# Nanobody variants against a polymerase beta nucleotidyltransferase domain-containing protein

The target was a polymerase beta nucleotidyltransferase domain-containing protein from Campylobacterota.

Target sequence: MINKNIIIQELKNIKPLYEKEGIILVGLFGSYAQDKQHQFSDIDIAYKMDYKKFSQKYKDGFSKLLRIDAIKNELTDRFKTRVDLVPDENKKLFDRLLYV

Starting nanobody, numbered sequentially along the chain: ELQLVESGGGLVQAGGSLTVSCAASGRTDSINNIGWSRQAPGKERELVAGINSGGSITYADSVKGRFTISRDNAKNTLYLQMNSLKPEDTAMYYCAADQPRYSPSGEIIQYFYWGQGTQVTVSG

Predicted complex (target, then binder):
């Protein structure tokens, strides 16, 4: 049974791989972070984009869109549970964001 | 939040035609890019056609001359007219958009939105 501790540890393990292309995994929030998840709950992951670094390979809006979707799918496959990637707006630090 | 819902997929014979639609609702102002991507089983998702904020249209080489993207701003609906369909066009078709917004900290952040997709299957 996957829980927040397993998710966080796995995100920390893979974080450097995504940072190389400019996608910074920030943390876990939502039902999994609050231990309120059920069998159909999504895993909510906050991220930031290093726009200049990410644009080196993904120069237009559609290529960025496709890469973000691909990352979402890679994480979904890793956790066997649907993952949502949400931009970190910094103000959400007051909620239950578990940092990676 | 912006929501995108695709419809109009189905089974069609090779050489046939089909139109898929994407209804946008919610925060529909300030969409920067909007378009169609597709994913066939075992393949990566690829761009099919898109419209940027300036109205310029881009098509994947594999669909040029056969597919037409259009937009009805009054209905907040994006269309993909697909003609001369081939078995290779079989895929889940996704509507996608990006939208820049100010964060509470004052940064401009790009948000990305996808629909759940509509299946197009080309037989024969």

All structures and binding outcomes here were computed, and none was measured.

## D98L

D98L, in CDR3 of the starting design, was predicted to impair binding severely. The aspartate had only grazed target G61 and L65, and the leucine variant could not be placed reliably on the target. Such light contact did not explain the loss, although the carboxylate may have helped support the loop's shape. The start remained the working design.

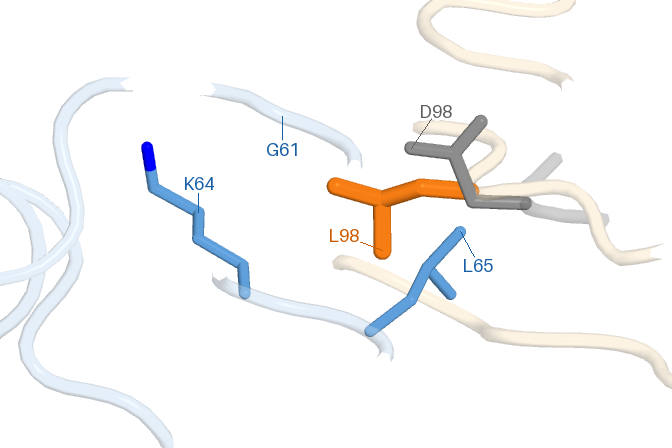
D98L beside target G61, K64 and L65, with the old side chain gray, the new one orange and target residues blue. Dashes in these pictures mark polar contacts in a single prediction; a bond that most other predictions lack is treated as absent in the text.

## A97Y+S103D

Predicted affinity was far lower with the CDR3 pair A97Y+S103D, which was dropped. Binder A97 had lain at the edge of target L65, and S103 at the edge of target E89. The variant gave no dependable complex. Tyrosine may have crowded the base of the loop, or aspartate may have been repelled by E89, but the effects could not be separated.

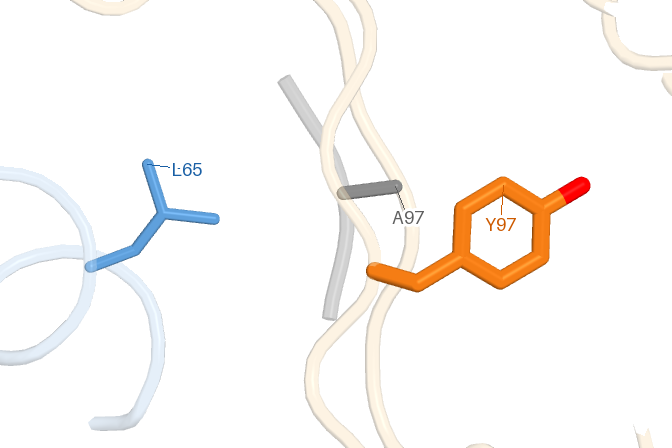
A97Y beside target L65.

## P104T+F112Q

P104T+F112Q, also in CDR3, was computed to be highly unfavorable and was discarded. Binder P104 had scarcely met target E89, whereas F112 had nestled among target M49, K64, L65 and I68, a largely nonpolar surface spanning a strand and a helix. No convincing binding mode emerged. Polar glutamine seemed a poor match for that surface, though removing the proline could also have loosened the loop.

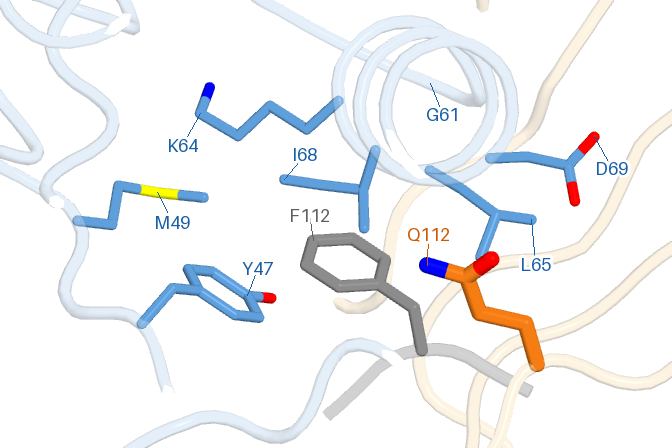
F112Q among target Y47, M49, G61, K64, L65, I68 and D69.

## P100I

The CDR3 substitution P100I was predicted to improve binding. Proline had made no persistent contact with the target, while isoleucine just reached target Y51. A branched hydrocarbon can suit an aromatic neighbor, but the contact was light, so releasing proline's backbone constraint may have mattered as well. This variant became the working design.

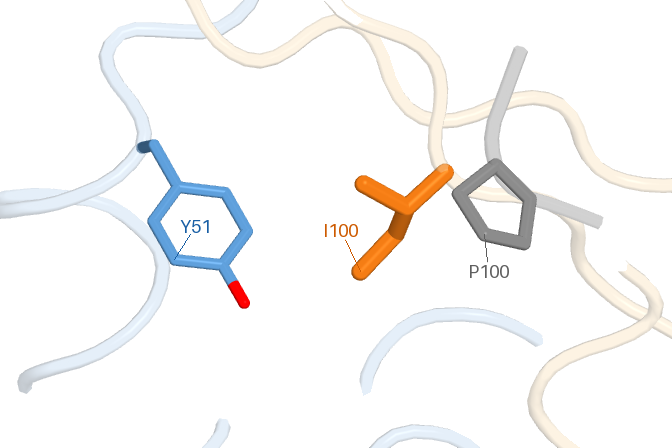
P100I beside target Y51.

## Y111F+F112Y

With Y111F+F112Y in CDR3, predicted affinity was much lower than for the working design, and the pair was rejected. Binder F111 still rested on target P87 and E89 but lacked the hydroxyl for tyrosine's hydrogen bond to E89. Y112 kept the contacts with target M49, K64, L65 and I68, and binder I109 gained packing against target P87. The cost could have come from the lost hydrogen bond, from a new hydroxyl in nonpolar surroundings, or from both.

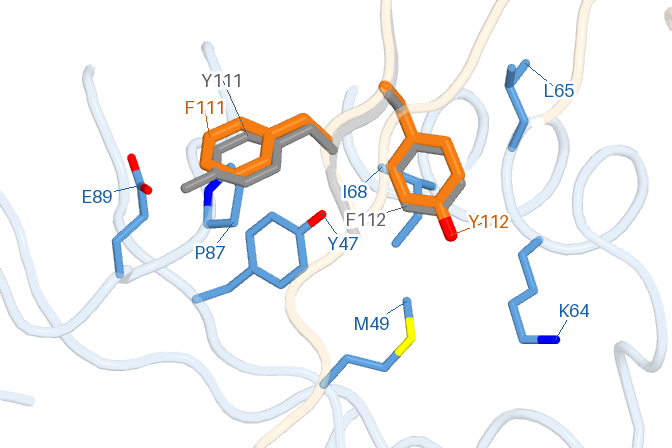
Y111F+F112Y with target Y47, M49, K64, L65, I68, P87 and E89.

## I34M+F112E

Combining I34M in CDR1 with F112E in CDR3 was computed to be very unfavorable, so neither was kept. Binder I34 had only brushed target F62, and the variant's position on the target was uncertain. Putting a charge where the F112 ring had covered target M49, L65 and I68 seemed the likelier cause, though I34M was not tested alone.

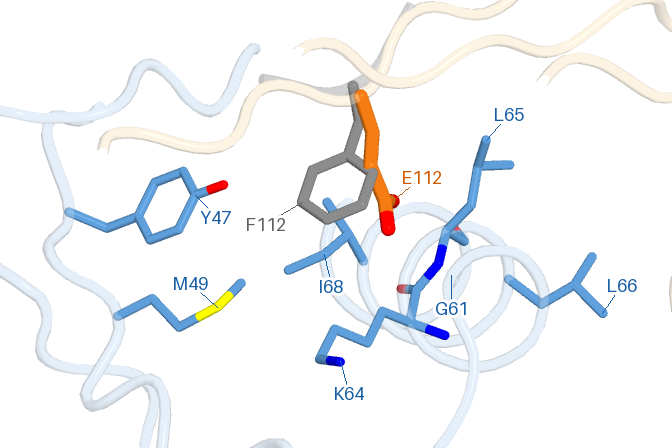
F112E, with the variant laid onto the earlier design's pose, among target Y47, M49, G61, K64, L65, L66 and I68.

## D98E+F112G

The CDR3 pair D98E+F112G was predicted to impair binding and was set aside. The longer E98 pressed against target L65, which aspartate had only skimmed, but G112 retained just a trace of contact with L65. Binder A96 lost its packing against L65, and binder W114 traded target I68 for L66. Removing the ring probably left the nonpolar patch poorly covered.

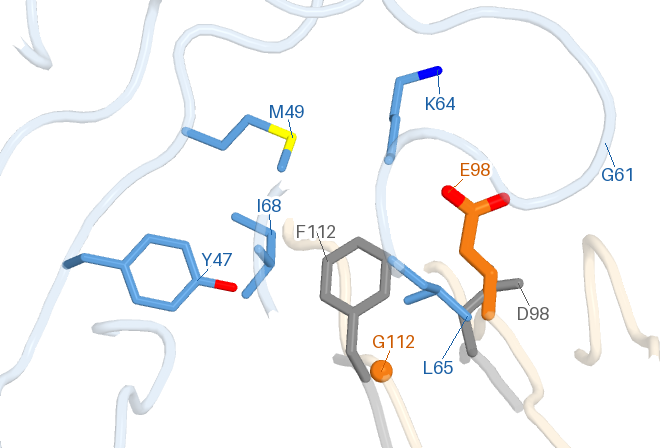
D98E+F112G with target Y47, M49, G61, K64, L65 and I68.

## R101Y+F112V

R101Y+F112V, both in CDR3, gave far lower predicted affinity and was not carried forward. Binder R101 had had no lasting target contact, and the variant could not be positioned with confidence. Valine, though hydrophobic, may have been too short to span the surface from target M49 to I68. An indirect effect of R101Y on the loop also remained possible.

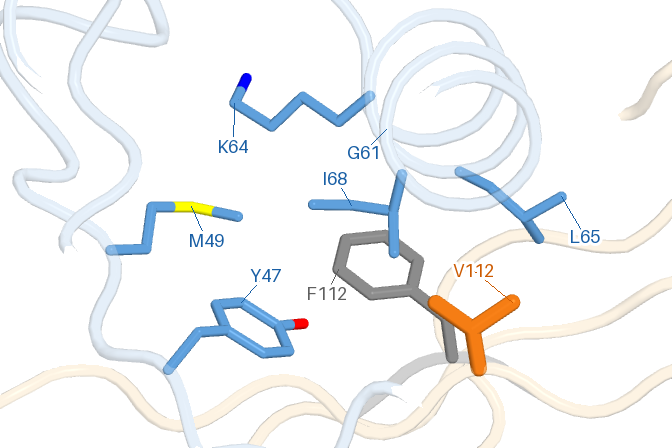
F112V among target Y47, M49, G61, K64, L65 and I68.

## N33T+Q110P

Predicted affinity was higher with N33T in CDR1 and Q110P in CDR3. Binder T33 lay against target F62, as asparagine had. Q110 had loosely bordered target Y47, M49, Y51, K64 and P87, whereas proline settled onto M49 and Y51, plausibly because its compact nonpolar ring suited them. Binder W114 lost its packing against target I68. Neither substitution could be credited alone, and both joined P100I in the working design.

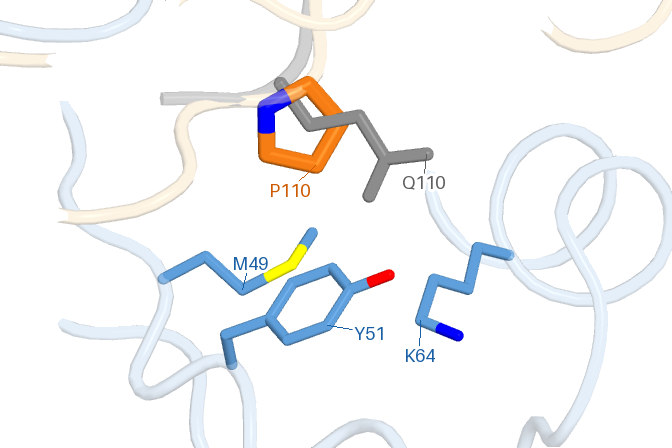
Q110P beside target M49, Y51 and K64.

## G35M+P110T

G35M in CDR1, together with P110T in CDR3, was computed to be favorable. Glycine had hardly reached target F62, while methionine lay across F62, L65 and L66, a hydrophobic helix face suited to a flexible nonpolar chain. Binder T58 gained contact with F62, and W114 with target I68 and K72. T110 gave up proline's close packing and only skirted target Y47, M49, Y51 and P87. The contacts pointed to methionine as the source of the gain, but it was not isolated. Both substitutions entered the working design.

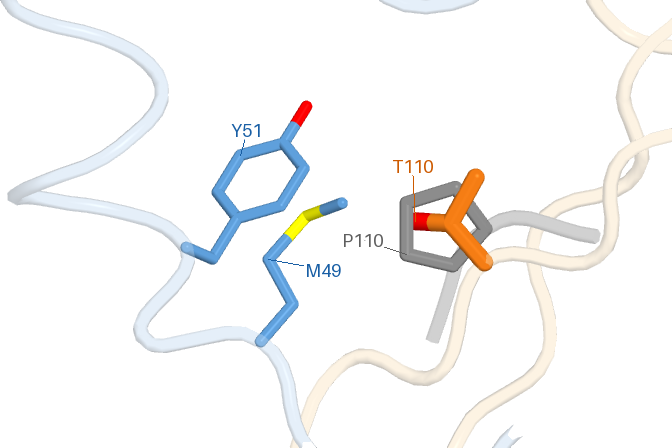
P110T beside target M49 and Y51.

## F112D

On its own, F112D in CDR3 was predicted to impair binding greatly. Aspartate formed a salt bridge with target K72 but gave up the ring's packing against target M49, K64, L65 and I68. Binder A96 also lost its hold on L65, and W114 on I68 and K72. The ion pair apparently could not repay the lost nonpolar burial, and F112 stayed.

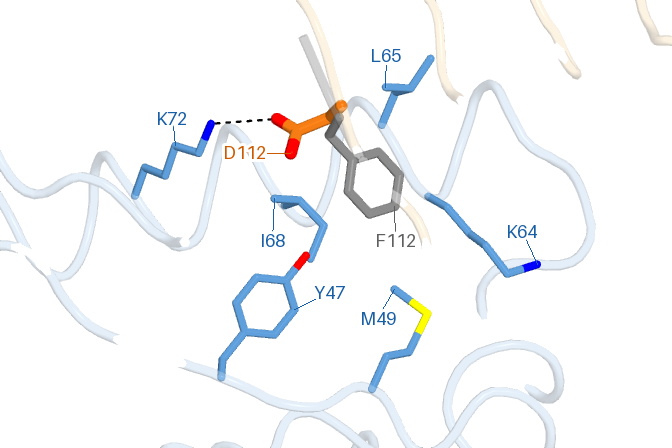
F112D among target Y47, M49, K64, L65, I68 and K72.

## D98E

D98E alone left predicted affinity about the same. In the working design, this CDR3 aspartate already leaned on target L65, and glutamate did likewise. Either acid thus seemed acceptable, suggesting that F112G had caused the earlier loss with D98E+F112G, although the background differed. D98 was retained.

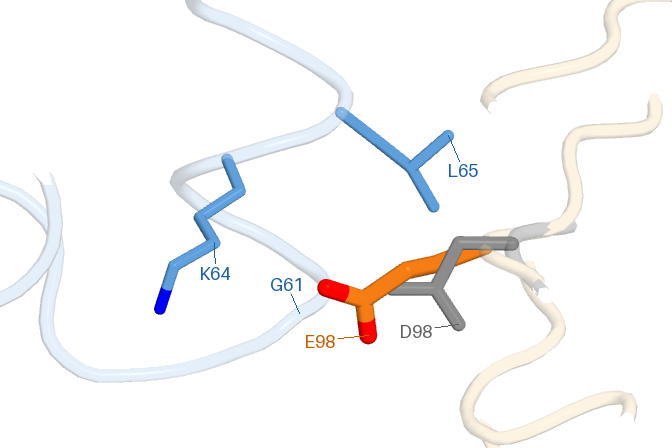
D98E beside target G61, K64 and L65.

## T33I+G50M

T33I in CDR1 plus G50M in CDR2 was computed to be strongly unfavorable and was dropped. Binder T33 had sat against target G61 and F62, with G50 at the margin of F62. No trustworthy complex was obtained for the variant. Since binder M35, L47 and T58 already surrounded that ring, extra bulk from either substitution may have overfilled the site.

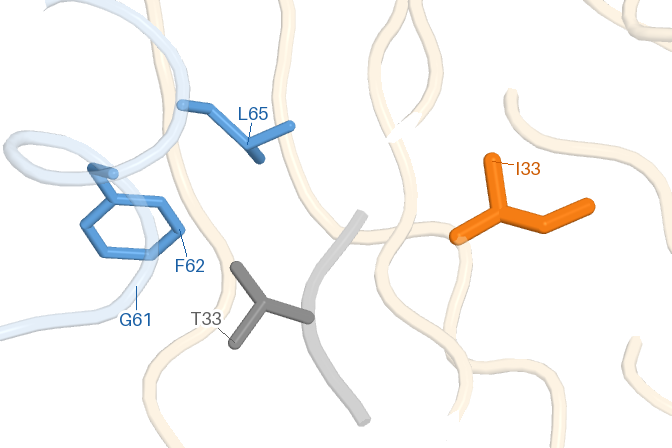
T33I, with the variant laid onto the earlier design's pose, beside target G61, F62 and L65.

## T110K

Predicted affinity was much lower after T110K in CDR3. Lysine made closer contact than threonine had, lying along target Y51 and K64, and binder I109 gained packing against target P87. The added contact did not account for the loss, but placing a positive charge next to K64 may have. The working design kept T110.

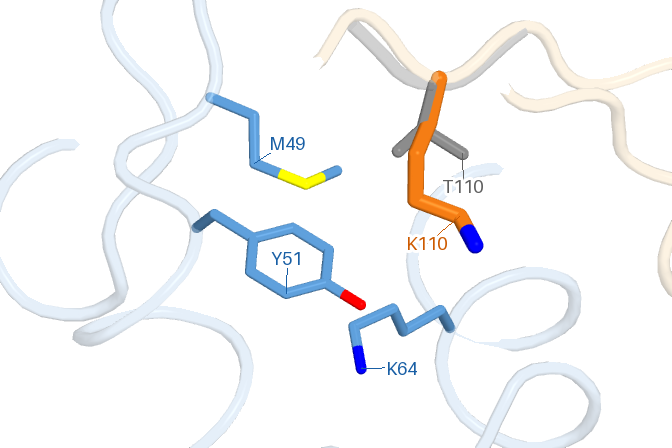
T110K beside target M49, Y51 and K64.

## M35G+T110A

M35G in CDR1 with T110A in CDR3 was predicted to impair binding sharply, and neither was adopted. Alanine fitted against target M49, but glycine reduced methionine's coverage of target F62, L65 and L66 to a faint contact with F62. Binder T58 lost its packing against F62, and W114 against target K72. This reversal supported a role for M35, although position 110 had again changed alongside it.

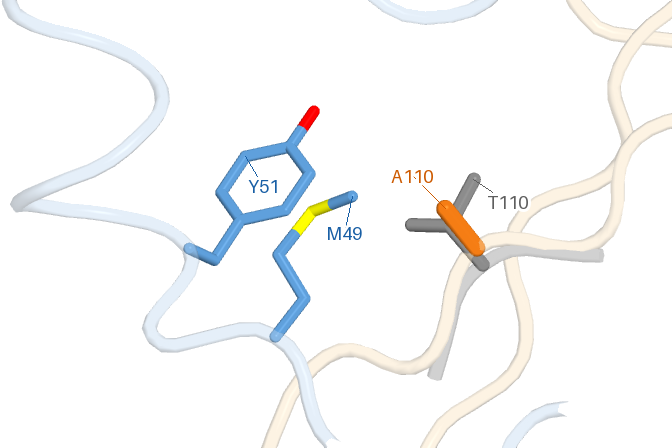
T110A beside target M49 and Y51.

## A96M+Y113F

The CDR3 pair A96M+Y113F was computed to be unfavorable and was not kept. Binder M96 held alanine's contact with target L65 and extended to target D69, while F113 remained as peripheral to L65 as tyrosine had been. Binder T33 gained packing against L65, but W114 lost it. Methionine may have displaced the tryptophan, though the missing hydroxyl at 113 could also have contributed.

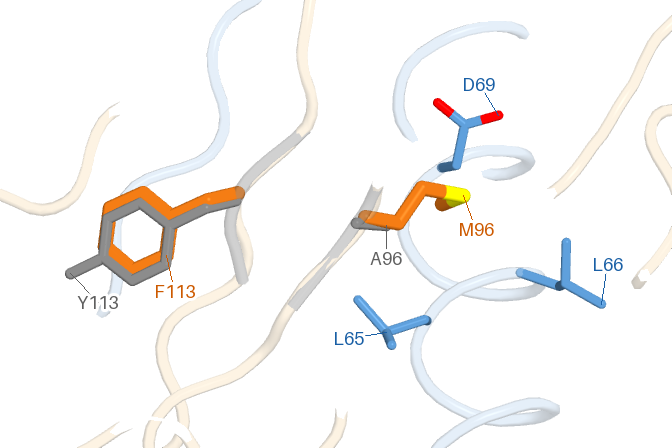
A96M+Y113F with target L65, L66 and D69.

## N33T+G35M+P100I+Q110T

The best design overall differed from the start by N33T+G35M+P100I+Q110T. Its predicted affinity was far higher, and its interface was modelled with confidence.

Final sequence: ELQLVESGGGLVQAGGSLTVSCAASGRTDSINTIMWSRQAPGKERELVAGINSGGSITYADSVKGRFTISRDNAKNTLYLQMNSLKPEDTAMYYCAADQIRYSPSGEIITYFYWGQGTQVTVSG

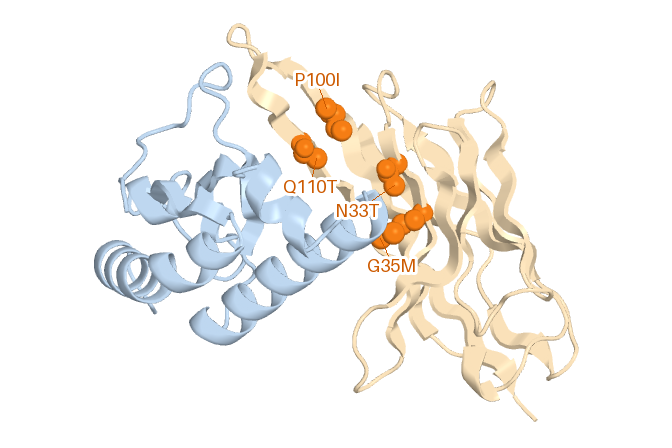
The whole final complex, with the target pale blue, the binder pale orange and the side chains that differ from the start as orange spheres.

## What the predictions favored

The predictions favored nonpolar coverage of the target's helical surface at F62, L65, L66 and I68, extending to M49. Phenylalanine at binder position 112 was central, and every variant replacing it fared worse, although only F112D was tested alone. Binder M35 spanned target F62, L65 and L66, while binder T33, L47 and T58 gathered around F62. Framework W114 covered target L65, I68, D69 and K72.

Polar contacts complemented this core. Framework R45, which was never varied, formed a salt bridge with target D69, and binder Y111 hydrogen-bonded to target E89 while resting on P87. Binder I108 and I109 added packing against target Y51 and E89, respectively. Elsewhere on the binder, the predictions preferred an acid to leucine at 98, isoleucine to proline at 100, and compact, uncharged threonine to lysine at 110.

The clearest things to avoid were aspartate at 112, leucine at 98 and lysine at 110. Paired substitutions also argued, less directly, against extra bulk at binder positions 33, 50, 96 and 97, and against losing the Y111 hydroxyl. Even a new salt bridge was not predicted to make up for uncovering the target's hydrophobic patch.